User: The target is the SAV-6107-like HEPN domain-containing protein.

Target sequence: MRRSQTISTPGTIRERVPRASRSEQPALPSPGRLHEAARSLDRAEQALSEARVEPYADRRYVTAHVAALRATAAVLVVRTRPQSMHRQSNAWVLLERVAPELAEWATFFAAGAPKRAAAEAGHVHAVSNRDADDLVRDVEIFLGIVGRLVGFSGSGRGQSR

Starting binder: MSSIKEQLERLLERTEDGMDDVRDRIEDIYENNDDIDSKSVKKQIKKAEIKLKSAKKFEKKVKKALKNPESVTEYEFLNLEVIFIYIFRR

Modelled complex:
């Protein structure tokens, strides 16, 4: 059935189901929430730009994770959470709760936590250049998805810088 | 940019302000309803109390981070900020 593994992620066994076919939150958050989400997403794009030019793989990897966290903040600003949440542990659990269509992304970023922590602790062997470059690429895709989800994307011009 | 310590201090202040807002909401529920024993009013109070409990637990987490702010990374601070948004934005 549905359990389509990672519908939005290339290489999944389920067909490429457009995100637009899932029920999304209503499109009209208050102007203040939209402004706050835009700020968070701008900061995410700034962090991603910094990661792209970071020569050290461990710092590039950590900075890319920071970008993903800042984008996640933008999602939370515009989404209402499901009822009955009593416990929270980290951003990725919360991302899945407020945006179930991003669950595979949340799982992916959560799985990177040990490597990110090792990189922060100074273990440069924890992260290869390939790991860091792959993450930067994945986070770029994620930011695009988040931008469309919160209503700020769709202008291909914004990517022309 | 402000230091991680300064950011944590502001986060704590925002958390305490948010908790005060929840307490004020509970008082408003009691003051603006004729039948506080109704199922609807009890549900509103219960939701606010759950939110306050979550906020108190989060406040303790932020205070714990402030005991050693130099050990808190940007990633760890941002995770706290995401949790803050979740608690107070629903």
């Amino acid at each position: 059935m549905r359990r389509s593994q990672t519908i939005s992620t290339p290489g999944t066994i389920r067909e490429r189901v457009p995100r637009a076919s899932r029920s999304e939150q209503p499109a009209l958050p208050s102007p203040g929430r939209l402004h706050e989400a835009a700020r968070s997403l701008d900061r995410a794009e700034q962090a991603l730009s910094e990661a792209r030019v970071e020569p050290y793989a461990d710092r590039r990897y950590v900075t890319a994770h920071v970008a993903a966290l800042r984008a996640t903040a933008a999602v939370l600003v515009v989404r209402t959470r499901p009822q009955s949440m009593h416990r929270q542990s980290n951003a990725w659990v919360l991302l899945e709760r407020v945006a179930p269509e991003l669950a595979e992304w949340a799982t992916f970023f959560a799985a990177g936590a040990p490597k990110r922590a090792a990189a922060e602790a100074g273990h440069v062997h924890a992260v290869s250049n390939r790991d860091a470059d792959d993450l930067v690429r994945d986070v770029e895709i994620f930011l695009g998805i988040v931008g469309r989800l919160v209503g700020f994307s769709g202008s291909g011009r914004g990517q022309s810088r | 940019m402000s230091s991680i310590k300064e950011q944590l201090e502001r986060l704590l202040e925002r958390t305490e302000d948010g908790m005060d807002d929840v307490r004020d909401r509970i008082e408003d529920i009691y003051e603006n309803n004729d039948d506080i024993d109704s199922k609807s009013v009890k549900k509103q109070i219960k939701k606010a109390e759950i939110k306050l409990k979550s906020a108190k637990k989060f406040e303790k987490k932020v205070k714990k981070a402030l005991k050693n702010p130099e050990s808190v990374t940007e990633y760890e601070f941002l995770n706290l900020e995401v949790i803050f948004i979740y608690i107070f934005r629903r």

All structures here are predicted, and each verdict on binding is computed from their interfaces, not measured.

What does I50->L + Y75->R do to the binder?

Model: Binder I50 rests against target H86, while Y75 lies against target H65, L69 and R116 and hydrogen-bonds to W92. Predicted affinity decreases sharply, so the starting design remains the template. The mutant has no reliable pose from which to read contacts. Arginine may be repelled by target R116, but the two mutations cannot be separated.

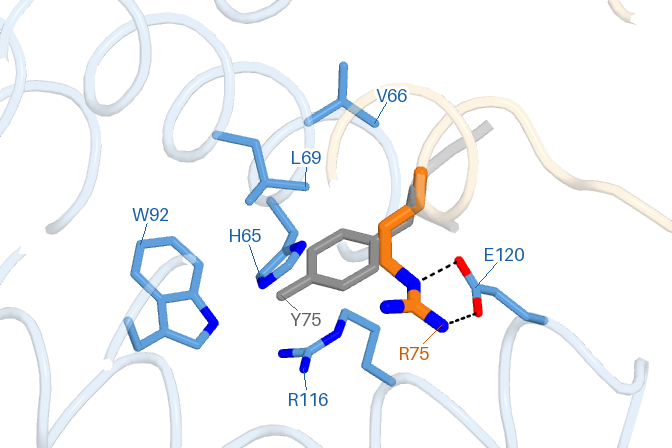
Y75->R near target H65, L69, W92 and R116, with the old side chain gray, the new one orange and target residues blue. These views use one predicted model apiece and draw its polar contacts as dashes; only those that persist from model to model count as bonds in the text.

User: And Y75->I alone?

Model: This replaces the same tyrosine beside target W92. The modelled interaction gets weaker, and the template stands. Isoleucine keeps target H65, L69 and R116 and adds V66 and E120, but cannot hydrogen-bond to W92. Nonpolar packing alone seems a poor substitute for the ring and its hydroxyl.

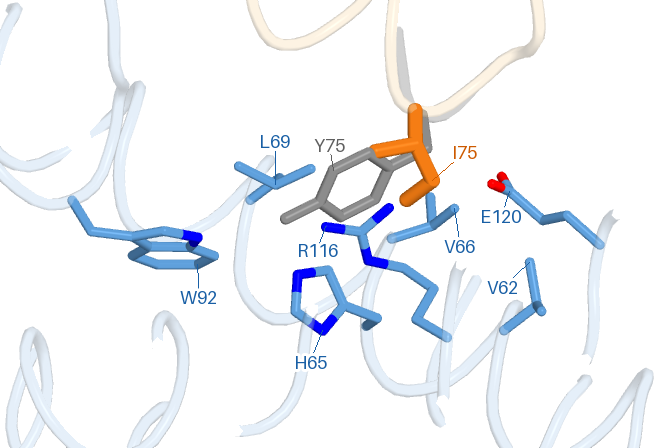
Y75->I among target H65, V66, L69, W92, R116 and E120.

User: What about N79->E?

Model: Binder N79 touches target N90 and hydrogen-bonds to the backbone of A91. Predicted affinity increases, making this the template. Glutamate keeps both contacts and also packs against A91, so its extra length may improve the fit. The gain comes even though binder E74 loses its salt bridge to target R70.

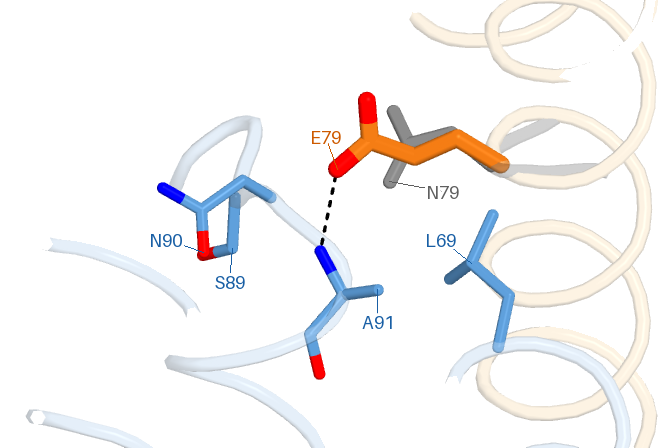
N79->E beside target N90 and A91.

User: How does F58->I fare?

Model: F58, on the binder's second helix, has no consistent contact with the target. Predicted affinity stays about level, and the mutation is not kept. Isoleucine makes no lasting contact either. Binder E79 loses its hydrogen bond to target A91 in this model, so that bond alone may not be decisive.

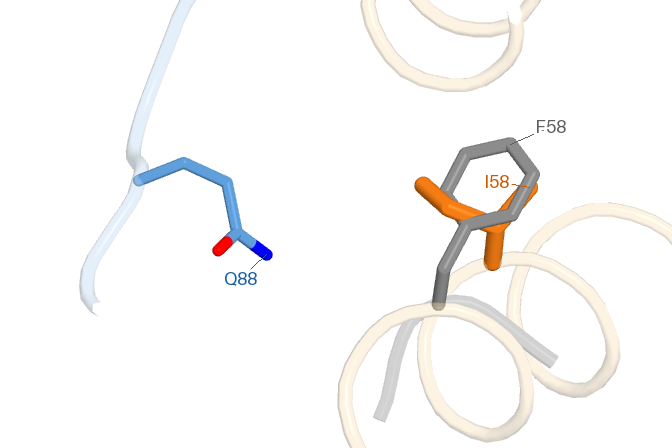
F58->I with target Q88.

User: What happens with E74->L + L78->E?

Model: Both sit on the binder's third helix, where E74 only grazes target R70 and L78 lies against V66, L69 and R70. The modelled interaction gets stronger, and both mutations enter the template. L74 now covers target V66, while E78 forms salt bridges with target R43 and R70. The acid is probably better placed among these arginines, though neither mutation is tested alone.

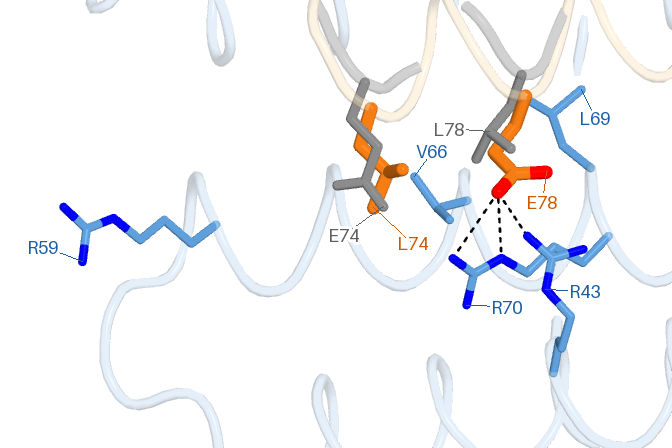
E74->L + L78->E near target R43, V66, L69 and R70.

User: And E79->L + Y86->F?

Model: Binder E79 holds target N90 and A91, while Y86 nestles among target L76, L94, R97 and V98 and hydrogen-bonds to R97. Predicted affinity decreases greatly, so the pair is dropped. L79 still touches target A91, and F86 keeps the nonpolar neighbors and adds target M85, but the hydrogen bonds at both positions vanish. Losing either polar tip could be responsible.

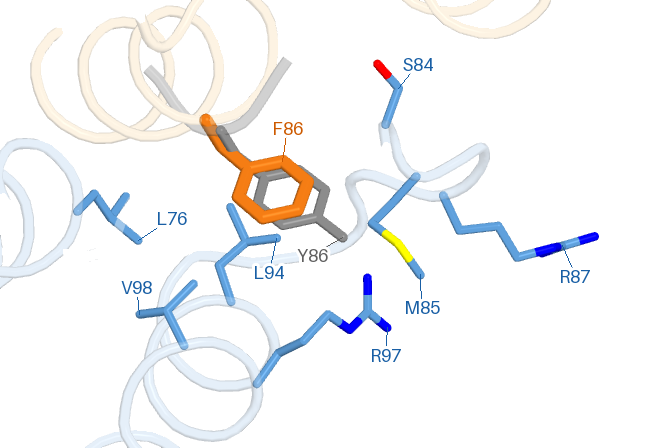
Y86->F among target L76, M85, L94, R97 and V98.

User: What does E78->W do?

Model: Binder E78 pairs with target R43 and R70 and touches L69. With tryptophan the modelled interaction gets weaker, so glutamate stays. The ring spreads over target R43, L69, R70 and A73 without salt bridges, and binder E79 loses its hold on target N90 and A91. Complementary charge appears more valuable here than bulk.

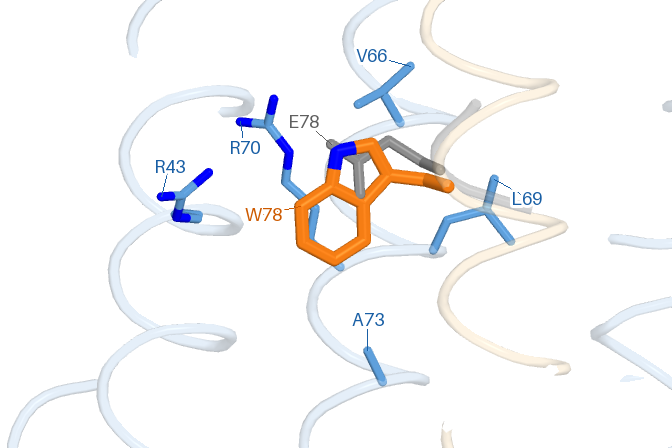
E78->W beside target R43, L69, R70 and A73.

User: Suppose the step is K47->L.

Model: Binder K47, on the second helix, has no stable target partner in this template. There is little change in predicted affinity, and lysine is retained. Leucine just brushes target M85, probably burying too little surface to matter.

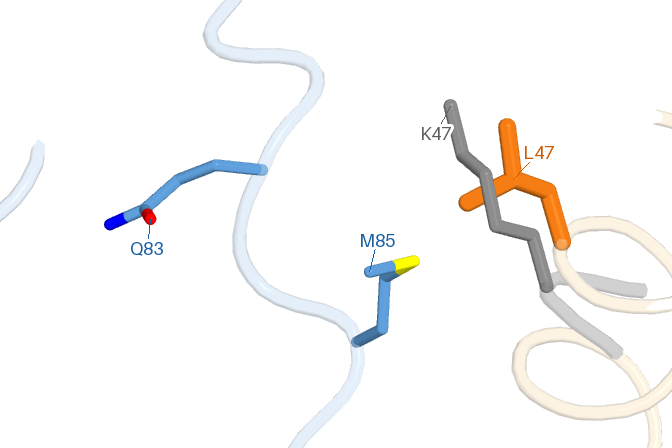
K47->L near target Q83 and M85.

User: What about Y75->K + I83->V + I85->E?

Model: Binder Y75 sits against target H65, V66, L69 and R116 and bonds to W92. I83 skims target Q88, S89 and L94, and I85 covers target A73, L76 and V77. The modelled interaction gets much weaker, leaving the template unchanged.

The binder shifts. K75 reaches target H65, R116 and E120 but misses W92, V83 meets target Q88, and E85 only grazes target S40, R43 and A73. Losing the tyrosine and bringing a charge to a nonpolar patch are both plausible causes.

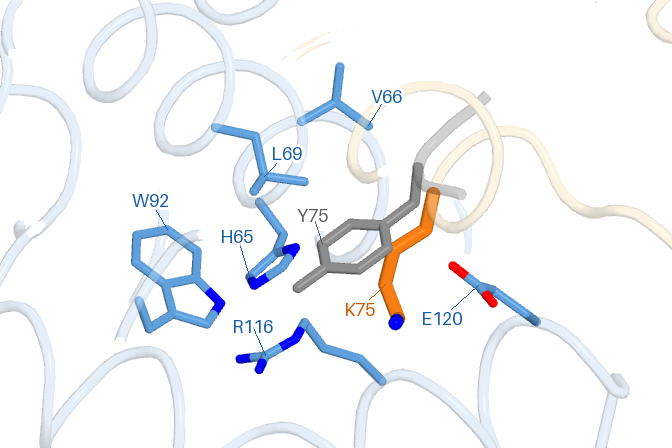
Y75->K among target H65, W92, R116 and E120.

User: How does Y75->M compare with the template?

Model: The tyrosine again starts with its packing around target L69 and its bond to W92. Predicted affinity decreases, and Y75 stays. Methionine preserves the packing and adds target E120, yet lacks the W92 bond. As with isoleucine, this suggests that filling the space is not enough.

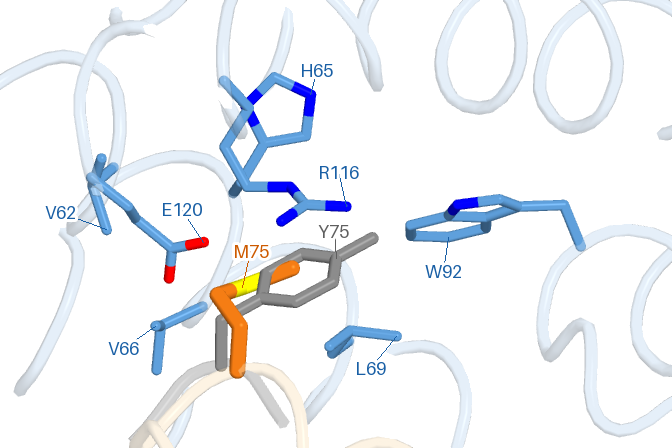
Y75->M among target H65, V66, L69, W92 and R116.

User: And F58->L?

Model: Binder F58 now makes glancing contact with target Q88. The modelled interaction is about as strong as before, so the template holds. Leucine has no persistent target contact, and together with the isoleucine result this suggests the position contributes little.

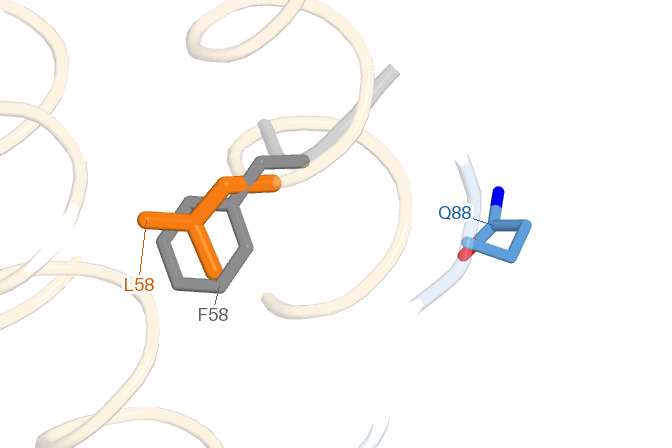
F58->L with target Q88.

User: What comes of A55->G + K57->I + I85->V?

Model: Binder A55 has no regular target contact, K57 brushes target Q88, and I85 lies on target A73, L76 and V77. Predicted affinity increases, and all three are carried forward. G55 remains without a partner, I57 grazes target M85 and H86, and V85 keeps target L76 and V77. Binder R90 also gains packing on target L76 and a hydrogen bond to the backbone of R79. The smaller valine may let the binder's end settle closer, but no single mutation can be credited.

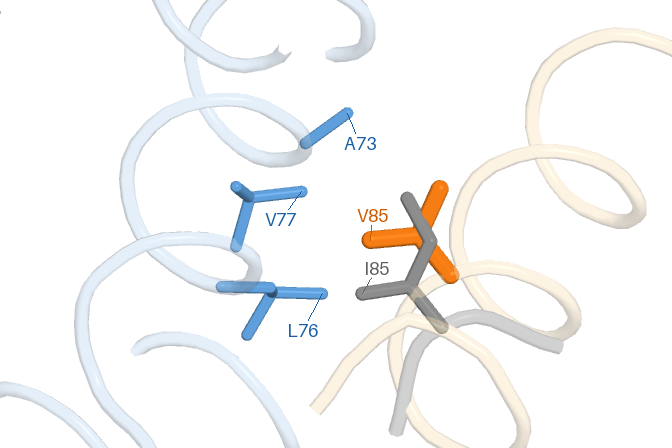
I85->V beside target A73, L76 and V77.

User: What does S40->E change?

Model: Binder S40, on the second helix, does not steadily touch the target. Predicted affinity is essentially unchanged, and serine stays. Glutamate finds no partner either, which probably explains why the added charge matters so little.

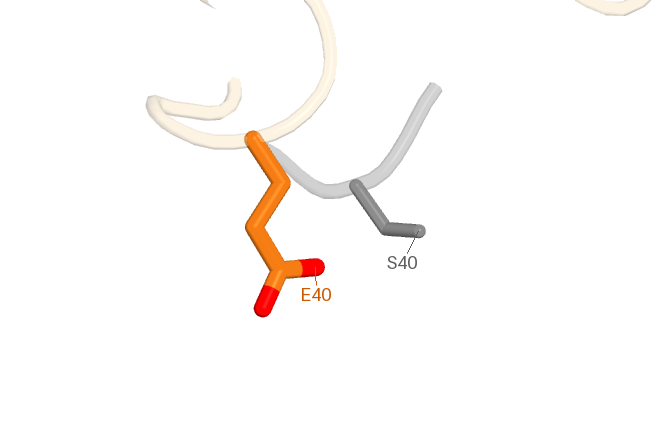
S40->E, with no target residue near enough to draw.

User: And F58->L + K61->L + R90->K?

Model: Binder F58 and K61 have no lasting target contacts. R90 lies against target L76 and T80, hydrogen-bonds to the target backbone from R79 through P82, and bonds to target R33 through its own backbone. The modelled interaction gets weaker, so none is kept. L58 skims target M85, L61 stays clear, and K90 merely brushes target R33. Lysine likely cannot reproduce the bonding of arginine's branched tip, although the other mutations may contribute.

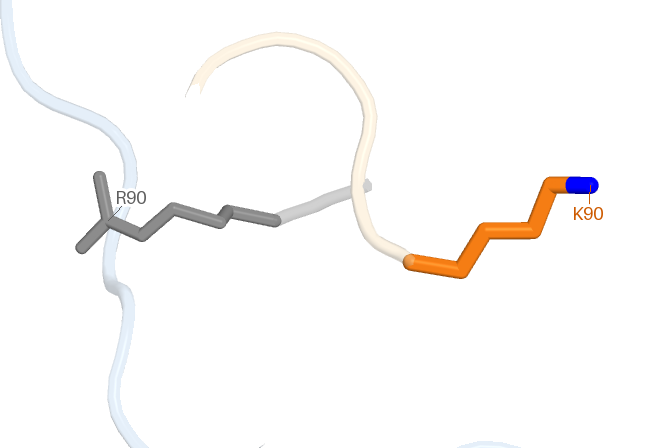
R90->K, with the old binder laid onto the new pose and no target residue near enough to draw.

User: What about R89->S?

Model: Binder R89 forms a salt bridge with target E36 and bonds through its backbone to target R33. This step decreases predicted affinity, and arginine remains. Serine hydrogen-bonds to E36 but offers no opposite charge, and neighboring binder R90 loses its contacts with target L76 and R79. The salt bridge may help hold the whole tail in place.

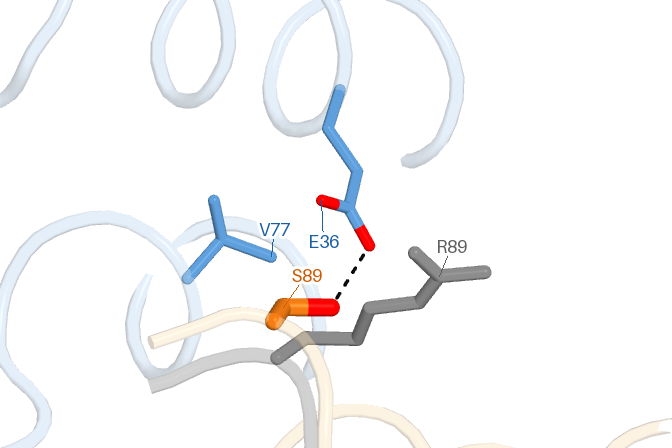
R89->S near target E36 and V77.

User: How does S54->K + E79->A + I87->L turn out?

Model: Binder S54 lightly touches target S84, M85 and H86, E79 engages target N90 and A91, and I87 has no consistent partner. The modelled interaction gets far weaker, and the template stands. K54 packs against target M85 and L87 grazes it, while A79 only brushes target L69. Losing the E79 contacts is a plausible cause, in line with the step containing E79->L, but neither step isolates that position.

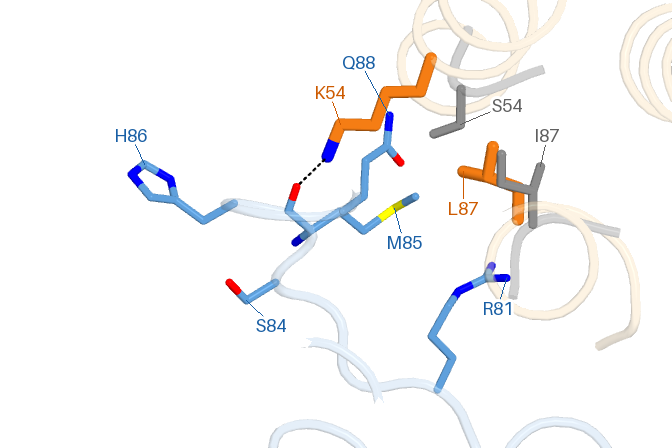
S54->K + I87->L near target S84, M85 and H86.

User: Which design is best overall, and what does this target want from a binder?

Model: The best carries A55->G + K57->I + E74->L + L78->E + N79->E + I85->V. Its predicted affinity is far higher than the starting design's, and its interface is modelled with confidence.

Final binder: MSSIKEQLERLLERTEDGMDDVRDRIEDIYENNDDIDSKSVKKQIKKAEIKLKSGKIFEKKVKKALKNPESVTLYEFEELEVIFVYIFRR

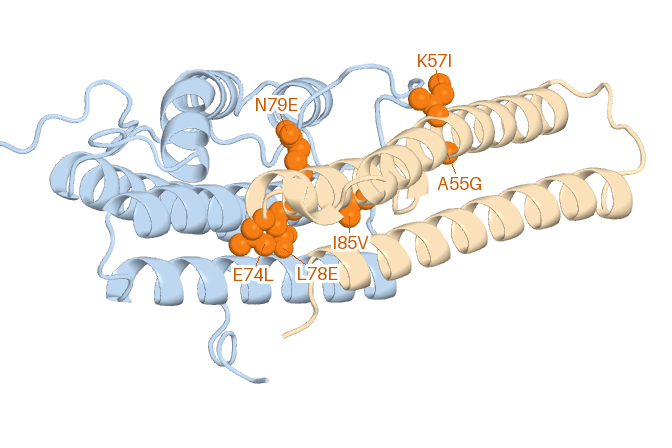
The final complex, with the target pale blue, the binder pale orange and side chains that differ from the start as orange spheres.

The predictions favor an interface carried by the binder's third helix and tail. They favor tyrosine at 75, combining packing with a hydrogen bond to target W92, glutamate at 78 facing target R43 and R70, and glutamate at 79 against target N90 and A91. Nonpolar binder residues cover the nonpolar patches: L74 on target V66, V82 on target L69 and A91, and V85 on target L76 and V77. Binder Y86 adds packing and a bond to target R97, while arginines at 89 and 90 engage target E36 and the backbone of the target's R79 to P82 loop.

The predictions disfavor replacing binder Y75, trading the charge at 78 for bulk, or removing the charge at 89. Combined mutations also warn, less conclusively, against nonpolar residues at 79, an acid at 85, phenylalanine at 86 and lysine at 90. The single mutations tried at binder positions 40, 47 and 58 make little difference to predicted affinity.